# Tuning a minibinder against an Rrf2 family regulator

The starting design is a helical minibinder of 85 residues, modelled with its second and third helices against an Rrf2 family transcriptional regulator from Bacteroidota. All structures and binding effects here are inferred by computation, not observed in experiments.

Target sequence: MKINTKVRYGLRAMIEISISNSSSGIQQKEISANQDIPLNYLDSIITGLRNAGLIVNYSGKSSGYILTKSAAEISVYDVYRAFEPELTLVNCSCPGNECKKINICPTKDYWFELNNTIKTQMMSTTLFDLITNNN

Starting binder: SDVNEVARIFRELKRQGYVKELRRLLNAAKYVVKKASDEAESIFEYFIRKHPPFNTPRFKRALLEVAKSKGAIEELIEKLKEILQ

Folding the sequences together gives this model.
Amino acid sequence: MKINTKVRYGLRAMIEISISNSSSGIQQKEISANQDIPLNYLDSIITGLRNAGLIVNYSGKSSGYILTKSAAEISVYDVYRAFEPELTLVNCSCPGNECKKINICPTKDYWFELNNTIKTQMMSTTLFDLITNNN
Amino acid sequence: SDVNEVARIFRELKRQGYVKELRRLLNAAKYVVKKASDEAESIFEYFIRKHPPFNTPRFKRALLEVAKSKGAIEELIEKLKEILQ
């Protein structure tokens, strides 16, 4: 499993927007400088986050960005989904009674449970949790 | 006062070894004052649910009263810093 670079940078951008002191939102240029994200790359990341409904411009064109909801309501999984399809570790298809090897069915259940564990961890961790976890 | 009641519970939790949890609360309170004072009650309610040592009726009542005033939250921050030294 490989985490898309857009997801990694997207999380950094979301954290920066979350902690910004600016009541009119934070400018893309400031996000780029503070998080060491190339500006042209950040443009595509901002587009993805906006399309996912996680951020908006404060007042329209040229304004800074703000969150659309509380940092406690935006999960790591929400940011993941802005750039990736539903989390799926394996493409496992085991036809029901057509499976002749019993170990195949037990291993499929294991991968399904692991996938759910990872997804649940990402869904239960919010931007607020990330912000408050540092000393 | 409600700040003093919350501070007393902090000292009890520190004696029980919940230093990391208290530091998370300090970070949460700092974030609320700096960025989210209009959301203080909802954020502290979320924090309490996420962190079981704080999820008691007595602590919840006291903390949510503190949350209604930025000044009370600032006083709480200073008491937490003092306790965590």

On binder helix 2, R23, R24 and N27 meet the target's C-terminal stretch, T132 to N135. Binder A28 and Y31 lie against target F128, while binder K34 and K35 reach the target loop holding S20 and N21. From helix 3, I43 and Y46 also touch target F128. Binder Y46 hydrogen-bonds to target T126 and D129, and binder K50 forms a salt bridge with that same aspartate.

Each round makes one or more substitutions in the best design so far, called the reference, and is judged against it. Substitutions always refer to the binder.

Round 1. With R23E/E39M, predicted binding comes out weaker than for the reference. Binder R23 rests against target N135, and E39, in the loop between helices 2 and 3, grazes target S70. One substitution reverses a charge and the other replaces a carboxylate with a nonpolar chain. The variant has no reliable pose, and either change could be responsible, so both are dropped.

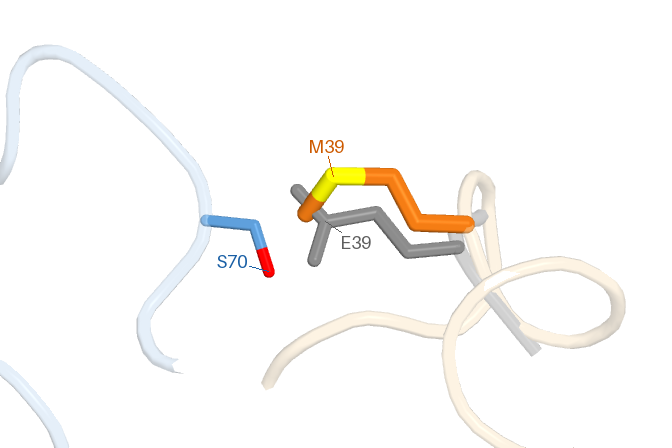
E39M beside target S70, with the old side chain in gray, the new one in orange and the target in blue. Throughout, dashed lines are the polar contacts of just the one model drawn; some don't hold up in repeat predictions, and the text doesn't count them.

Round 2. The Y46H variant is expected to bind more weakly than the reference. The tyrosine lies against target A72, T126, F128 and D129, hydrogen-bonding to T126 and D129. Histidine is also aromatic and polar, but probably too short to bridge the same partners, though its placement is uncertain. Y46 stays.

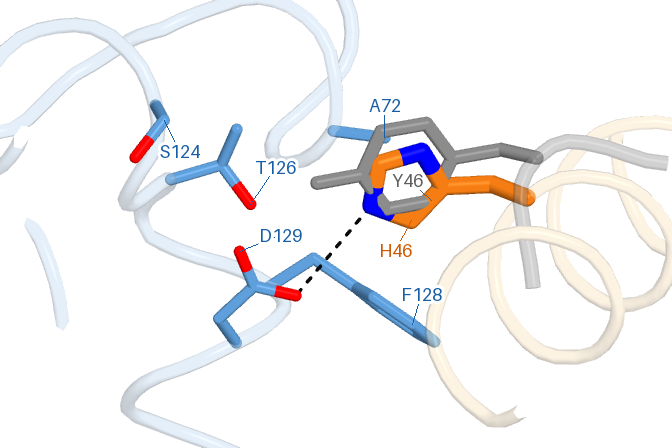
Y46H among target A72, S124, T126, F128 and D129.

Round 3. The bottom line on E39H/I43V is poorer predicted binding. Valine is a carbon smaller than isoleucine and may cover target F128 less well, while histidine removes the negative charge near target S70. With no dependable structure and no separate test of either substitution, the cause stays open. The reference stands.

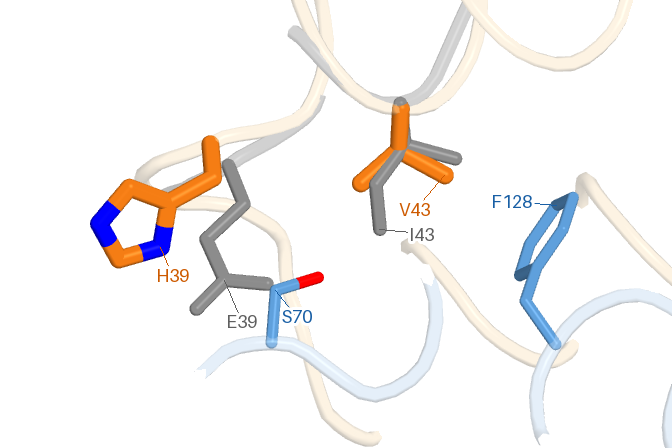
I43V and E39H with target S70 and F128.

Round 4. In the presence of K35V, modelled binding appears enhanced. The lysine touches target S20 and hydrogen-bonds to its backbone, whereas valine gives up that bond and settles against target N21. A compact, nonpolar side chain may fit this loop at less cost than a long, flexible, charged one. K35V joins the reference.

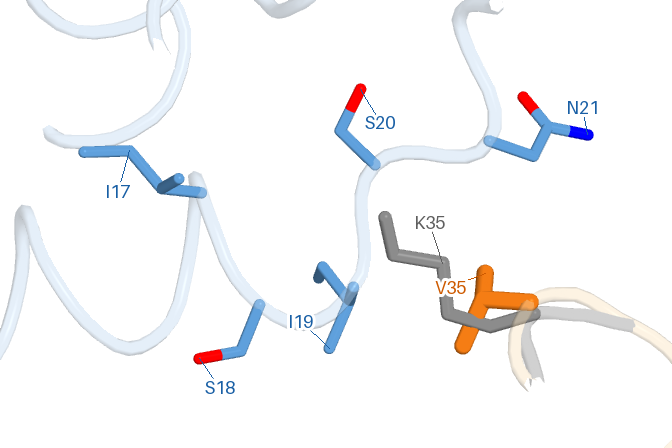
K35V alongside target I17, S18, I19, S20 and N21.

Round 5. With A28R, computed binding comes out far weaker than for the reference. The alanine's methyl group sits directly against target F128, and the arginine variant cannot be placed with confidence. There is probably too little room here for a large, charged side chain. A28 is retained.

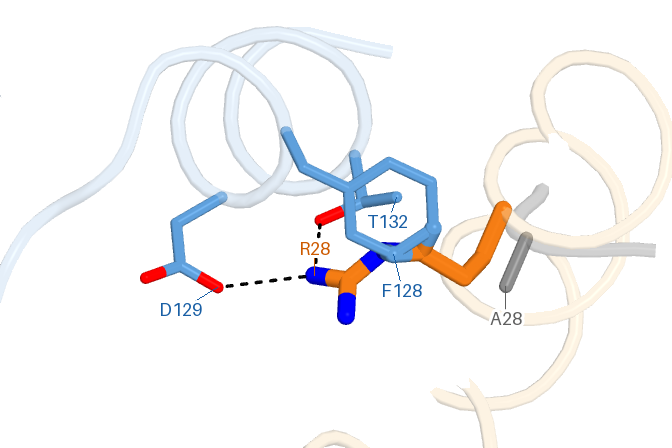
A28R near target F128, D129 and T132.

Round 6. The E39S/K50N variant is predicted to bind much more weakly than the reference. Binder K50 pairs with target D129 and hydrogen-bonds to the backbone of target S124, while binder E39 only brushes target S70. A short, neutral asparagine cannot form that salt bridge, making it the likelier culprit, but the two substitutions are not separated and the pose is unresolved. Neither is kept.

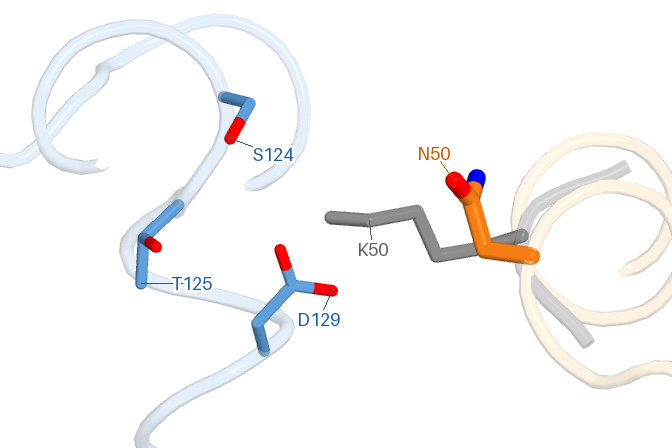
K50N with target S124, T125 and D129.

Round 7. For R23S/R24Q, the upshot is essentially unaffected predicted binding. In the current reference, R23 has no lasting contact with the target and R24 only skims target T132 and N133. Serine and glutamine behave the same way, suggesting that neither positive charge is essential here. The reference keeps its arginines.

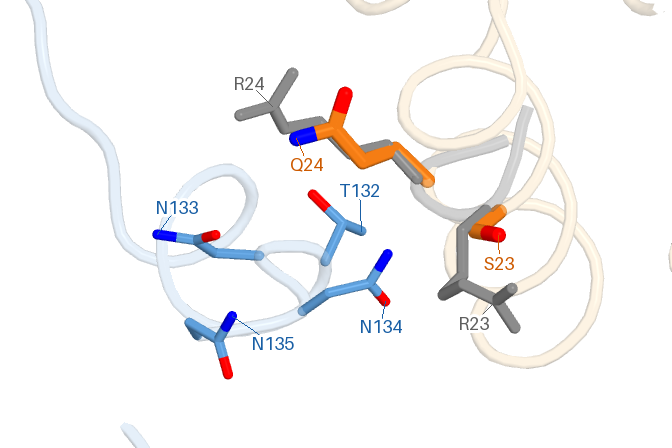
R24Q and R23S near target T132, N133, N134 and N135.

Round 8. With R23K/E41Q present, binding appears stronger in the prediction. Neither position 23 on helix 2 nor position 41 on helix 3 holds a stable target contact, before or after, so the contacts do not explain the gain. The pair removes one negative charge overall and may act indirectly. Both substitutions enter the reference.

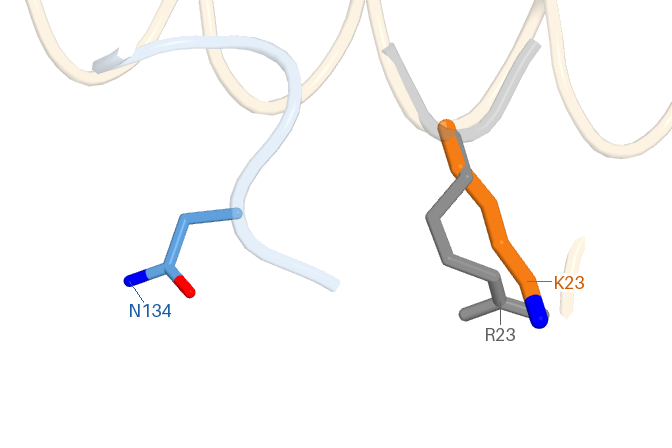
R23K near target N134.

Round 9. With V35N, modelled binding comes out far weaker than for the reference. Valine leans on target N21, while the asparagine variant finds no convincing pose. The two side chains are similar in size, so shape and polarity probably matter more than bulk. Together with round 4, this suggests a preference for a small nonpolar group, even beside a polar loop. V35 stays.

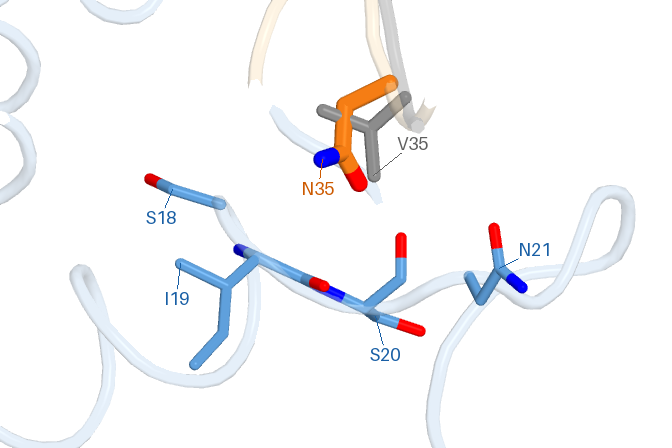
V35N beside target S18, I19, S20 and N21.

Round 10. The K23R/I43L variant is expected to show weaker binding than the reference. Arginine reaches target N135, but leucine trades isoleucine's firm contact with target F128 for glancing ones with target S70, A72 and F128. Elsewhere, binder F47 gains contact with target T132, binder V35 loses target N21, and binder Y46 loses both its packing and its hydrogen bond with target T126. The interface seems to shift unfavorably, and the pair is set aside.

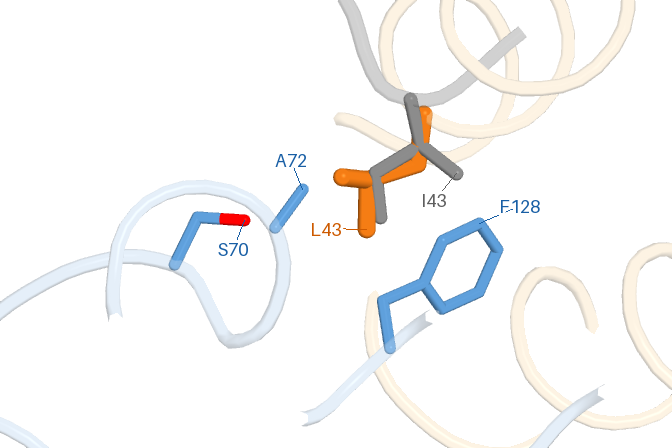
I43L with target S70, A72 and F128.

Round 11. The bottom line on K23R alone is no real change in predicted binding. Lysine makes no persistent contact, and arginine merely grazes target N134. This suggests that the loss in round 10 comes from I43L, or from the combination. The reference keeps K23.

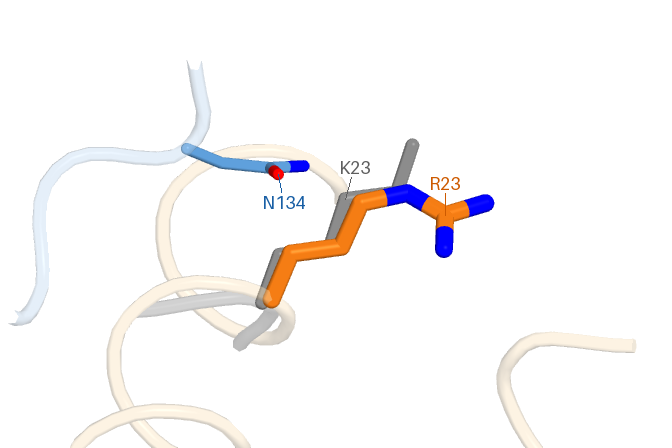
K23R near target N134.

Round 12. In the presence of K34R, computed binding appears unaffected. The lysine rests on target N21, whereas arginine hydrogen-bonds to the backbone of target I19. The positive charge is preserved, and one contact seems to substitute for the other. K34 remains.

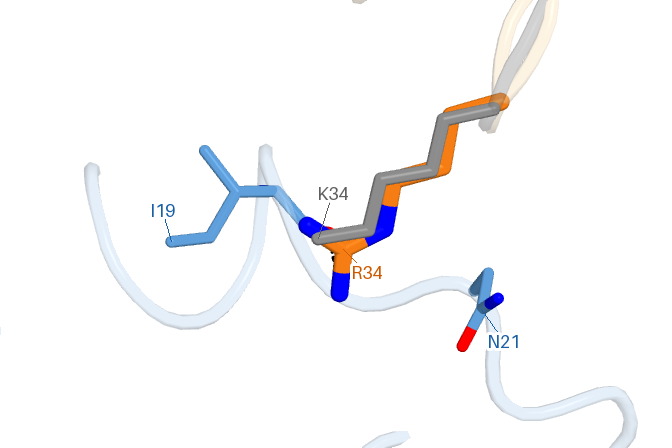
K34R with target I19 and N21.

Round 13. With N27T, predicted binding comes out about equal to the reference. Both side chains lie against target T132, but threonine lacks asparagine's hydrogen bond to that residue's backbone. The bond may be worth little, as often happens where water can compete for it. N27 is retained.

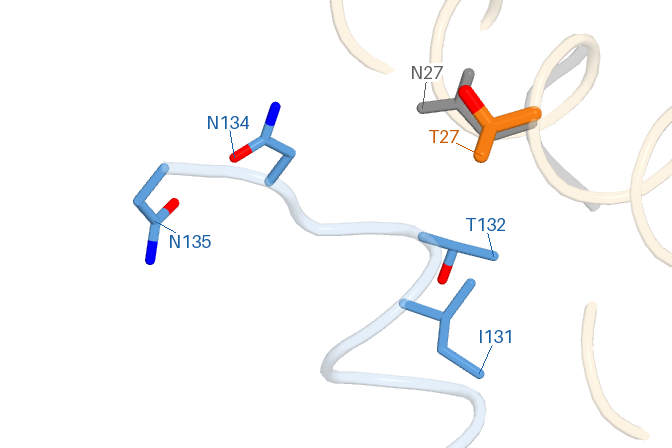
N27T beside target I131, T132, N134 and N135.

Round 14. The Y31G variant is predicted to bind far more weakly than the reference. Tyrosine spans two parts of the target, with its ring against F128 and I131 and a hydrogen bond to the backbone of S18. Glycine removes the whole side chain and may also loosen binder helix 2. No trustworthy pose emerges, and Y31 stays.

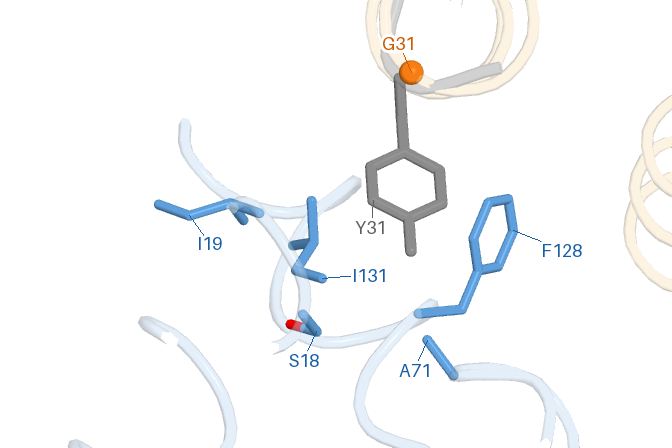
Y31G laid onto the earlier design's pose, with target S18, I19, A71, F128 and I131.

Round 15. For K50E, the verdict is much poorer predicted binding. Glutamate can neither pair with target D129 nor donate lysine's hydrogen bond to the backbone of target S124. The variant's placement is uncertain, but repulsion between the two carboxylates is plausible. Losing the positive charge would account for both this result and round 6. K50 is kept.

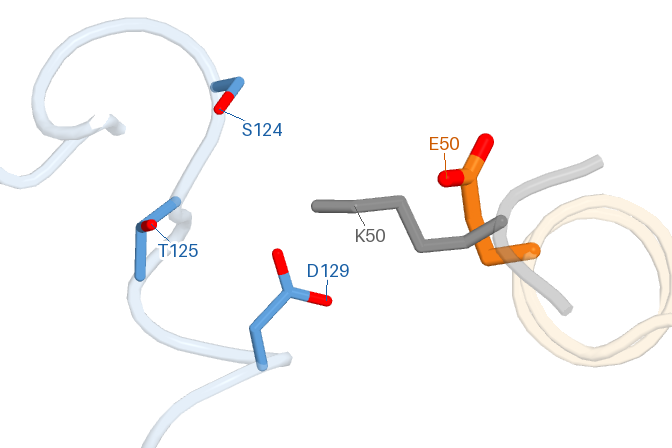
K50E with target S124, T125 and D129.

Round 16. With Y46F in place, modelled binding appears greatly diminished. Phenylalanine keeps the ring but lacks the hydroxyl that can bond to target T126 and D129, and the complex is no longer well defined. Since histidine also falls short, the site seems to need a hydrogen-bonding group held at tyrosine's reach. Y46 remains.

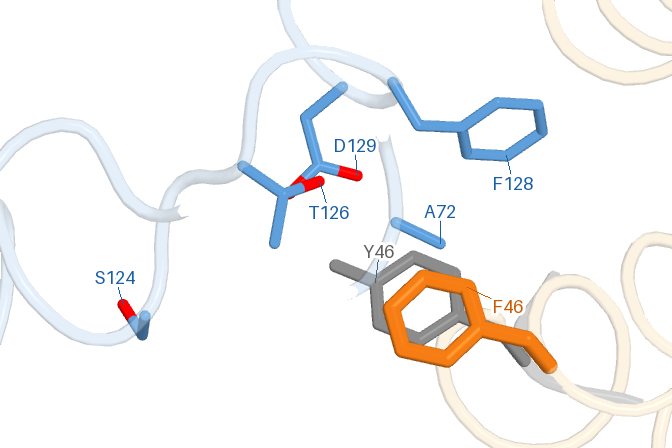
Y46F among target A72, S124, T126, F128 and D129.

Round 17. With N27Y/K50E, computed binding comes out far weaker than for the reference. A bulky ring replaces the asparagine bonded to the backbone of target T132, and the charge facing target D129 is reversed, leaving no reliable pose. K50E causes a large loss by itself, so this says little about N27Y. Both are dropped.

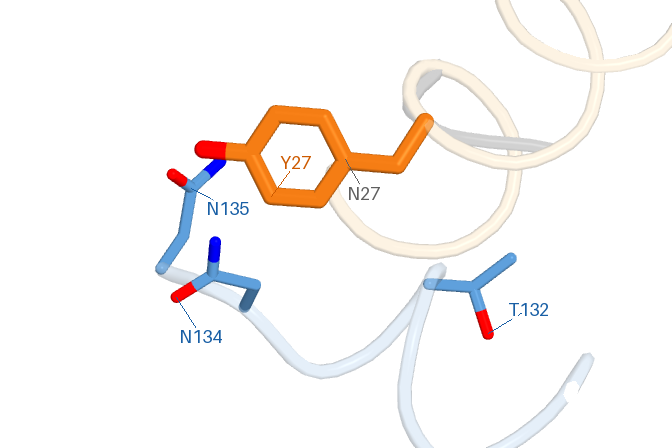
N27Y laid onto the earlier design's pose, with target T132, N134 and N135.

Round 18. The I43L/P53V variant is expected to show far stronger binding than the reference. This time leucine keeps a firm contact with target F128. Binder R24 now packs against target T132 and N133, and binder E39 gains a hydrogen bond to target S70. Position 53, in a binder loop, has no stable target contact as either proline or valine. Replacing the rigid proline may let the helices settle differently, which could explain the contrast with round 10, but P53V is not tested alone. The credit goes to the pair, and both are carried forward.

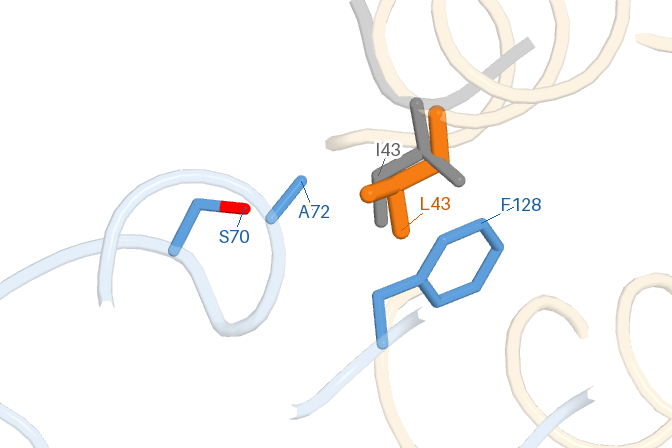
I43L with target S70, A72 and F128.

The best design overall is the one from round 18. It carries R23K/K35V/E41Q/I43L/P53V and is predicted, with a confidently modelled interface, to bind far better than the start.

Final binder: SDVNEVARIFRELKRQGYVKELKRLLNAAKYVVKVASDEAQSLFEYFIRKHPVFNTPRFKRALLEVAKSKGAIEELIEKLKEILQ

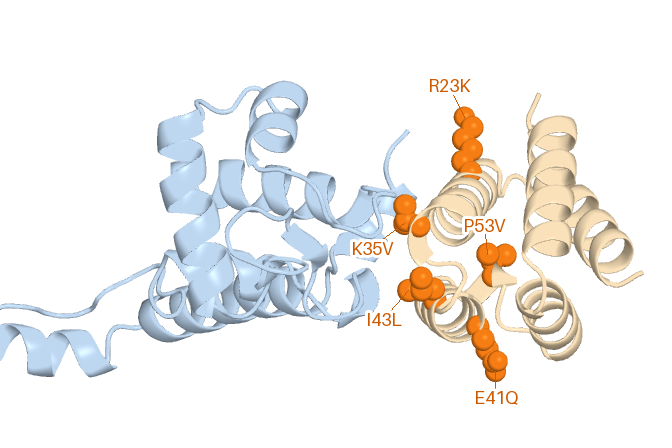
The whole final complex, with the target in pale blue, the binder in pale orange and the side chains that differ from the start as orange spheres.

So what does this target want from a binder? The predictions favor a close, largely nonpolar cover over target F128, supplied in the final design by binder A28, Y31, L43, Y46 and F47. Position 28 does best small, and position 31 with a tyrosine that also reaches the backbone of target S18. Position 43 suits a branched hydrophobic residue, with leucine favored only in the company of V53.

Beside that patch, the predictions favor specific polar partners for target D129: a tyrosine at binder position 46, which also bonds to target T126, and a lysine at 50, which also bonds to the backbone of target S124. At the target's S20 and N21 loop, valine at binder position 35 is preferred to lysine or asparagine. Binder positions 23, 24, 27 and 34 are more forgiving, each accepting another polar side chain with little predicted effect.

The changes to avoid, by these predictions, are bulk and charge at binder position 28, removing the side chain at 31, asparagine at 35, losing the tyrosine hydroxyl at 46, and reversing or probably even neutralizing the charge at 50.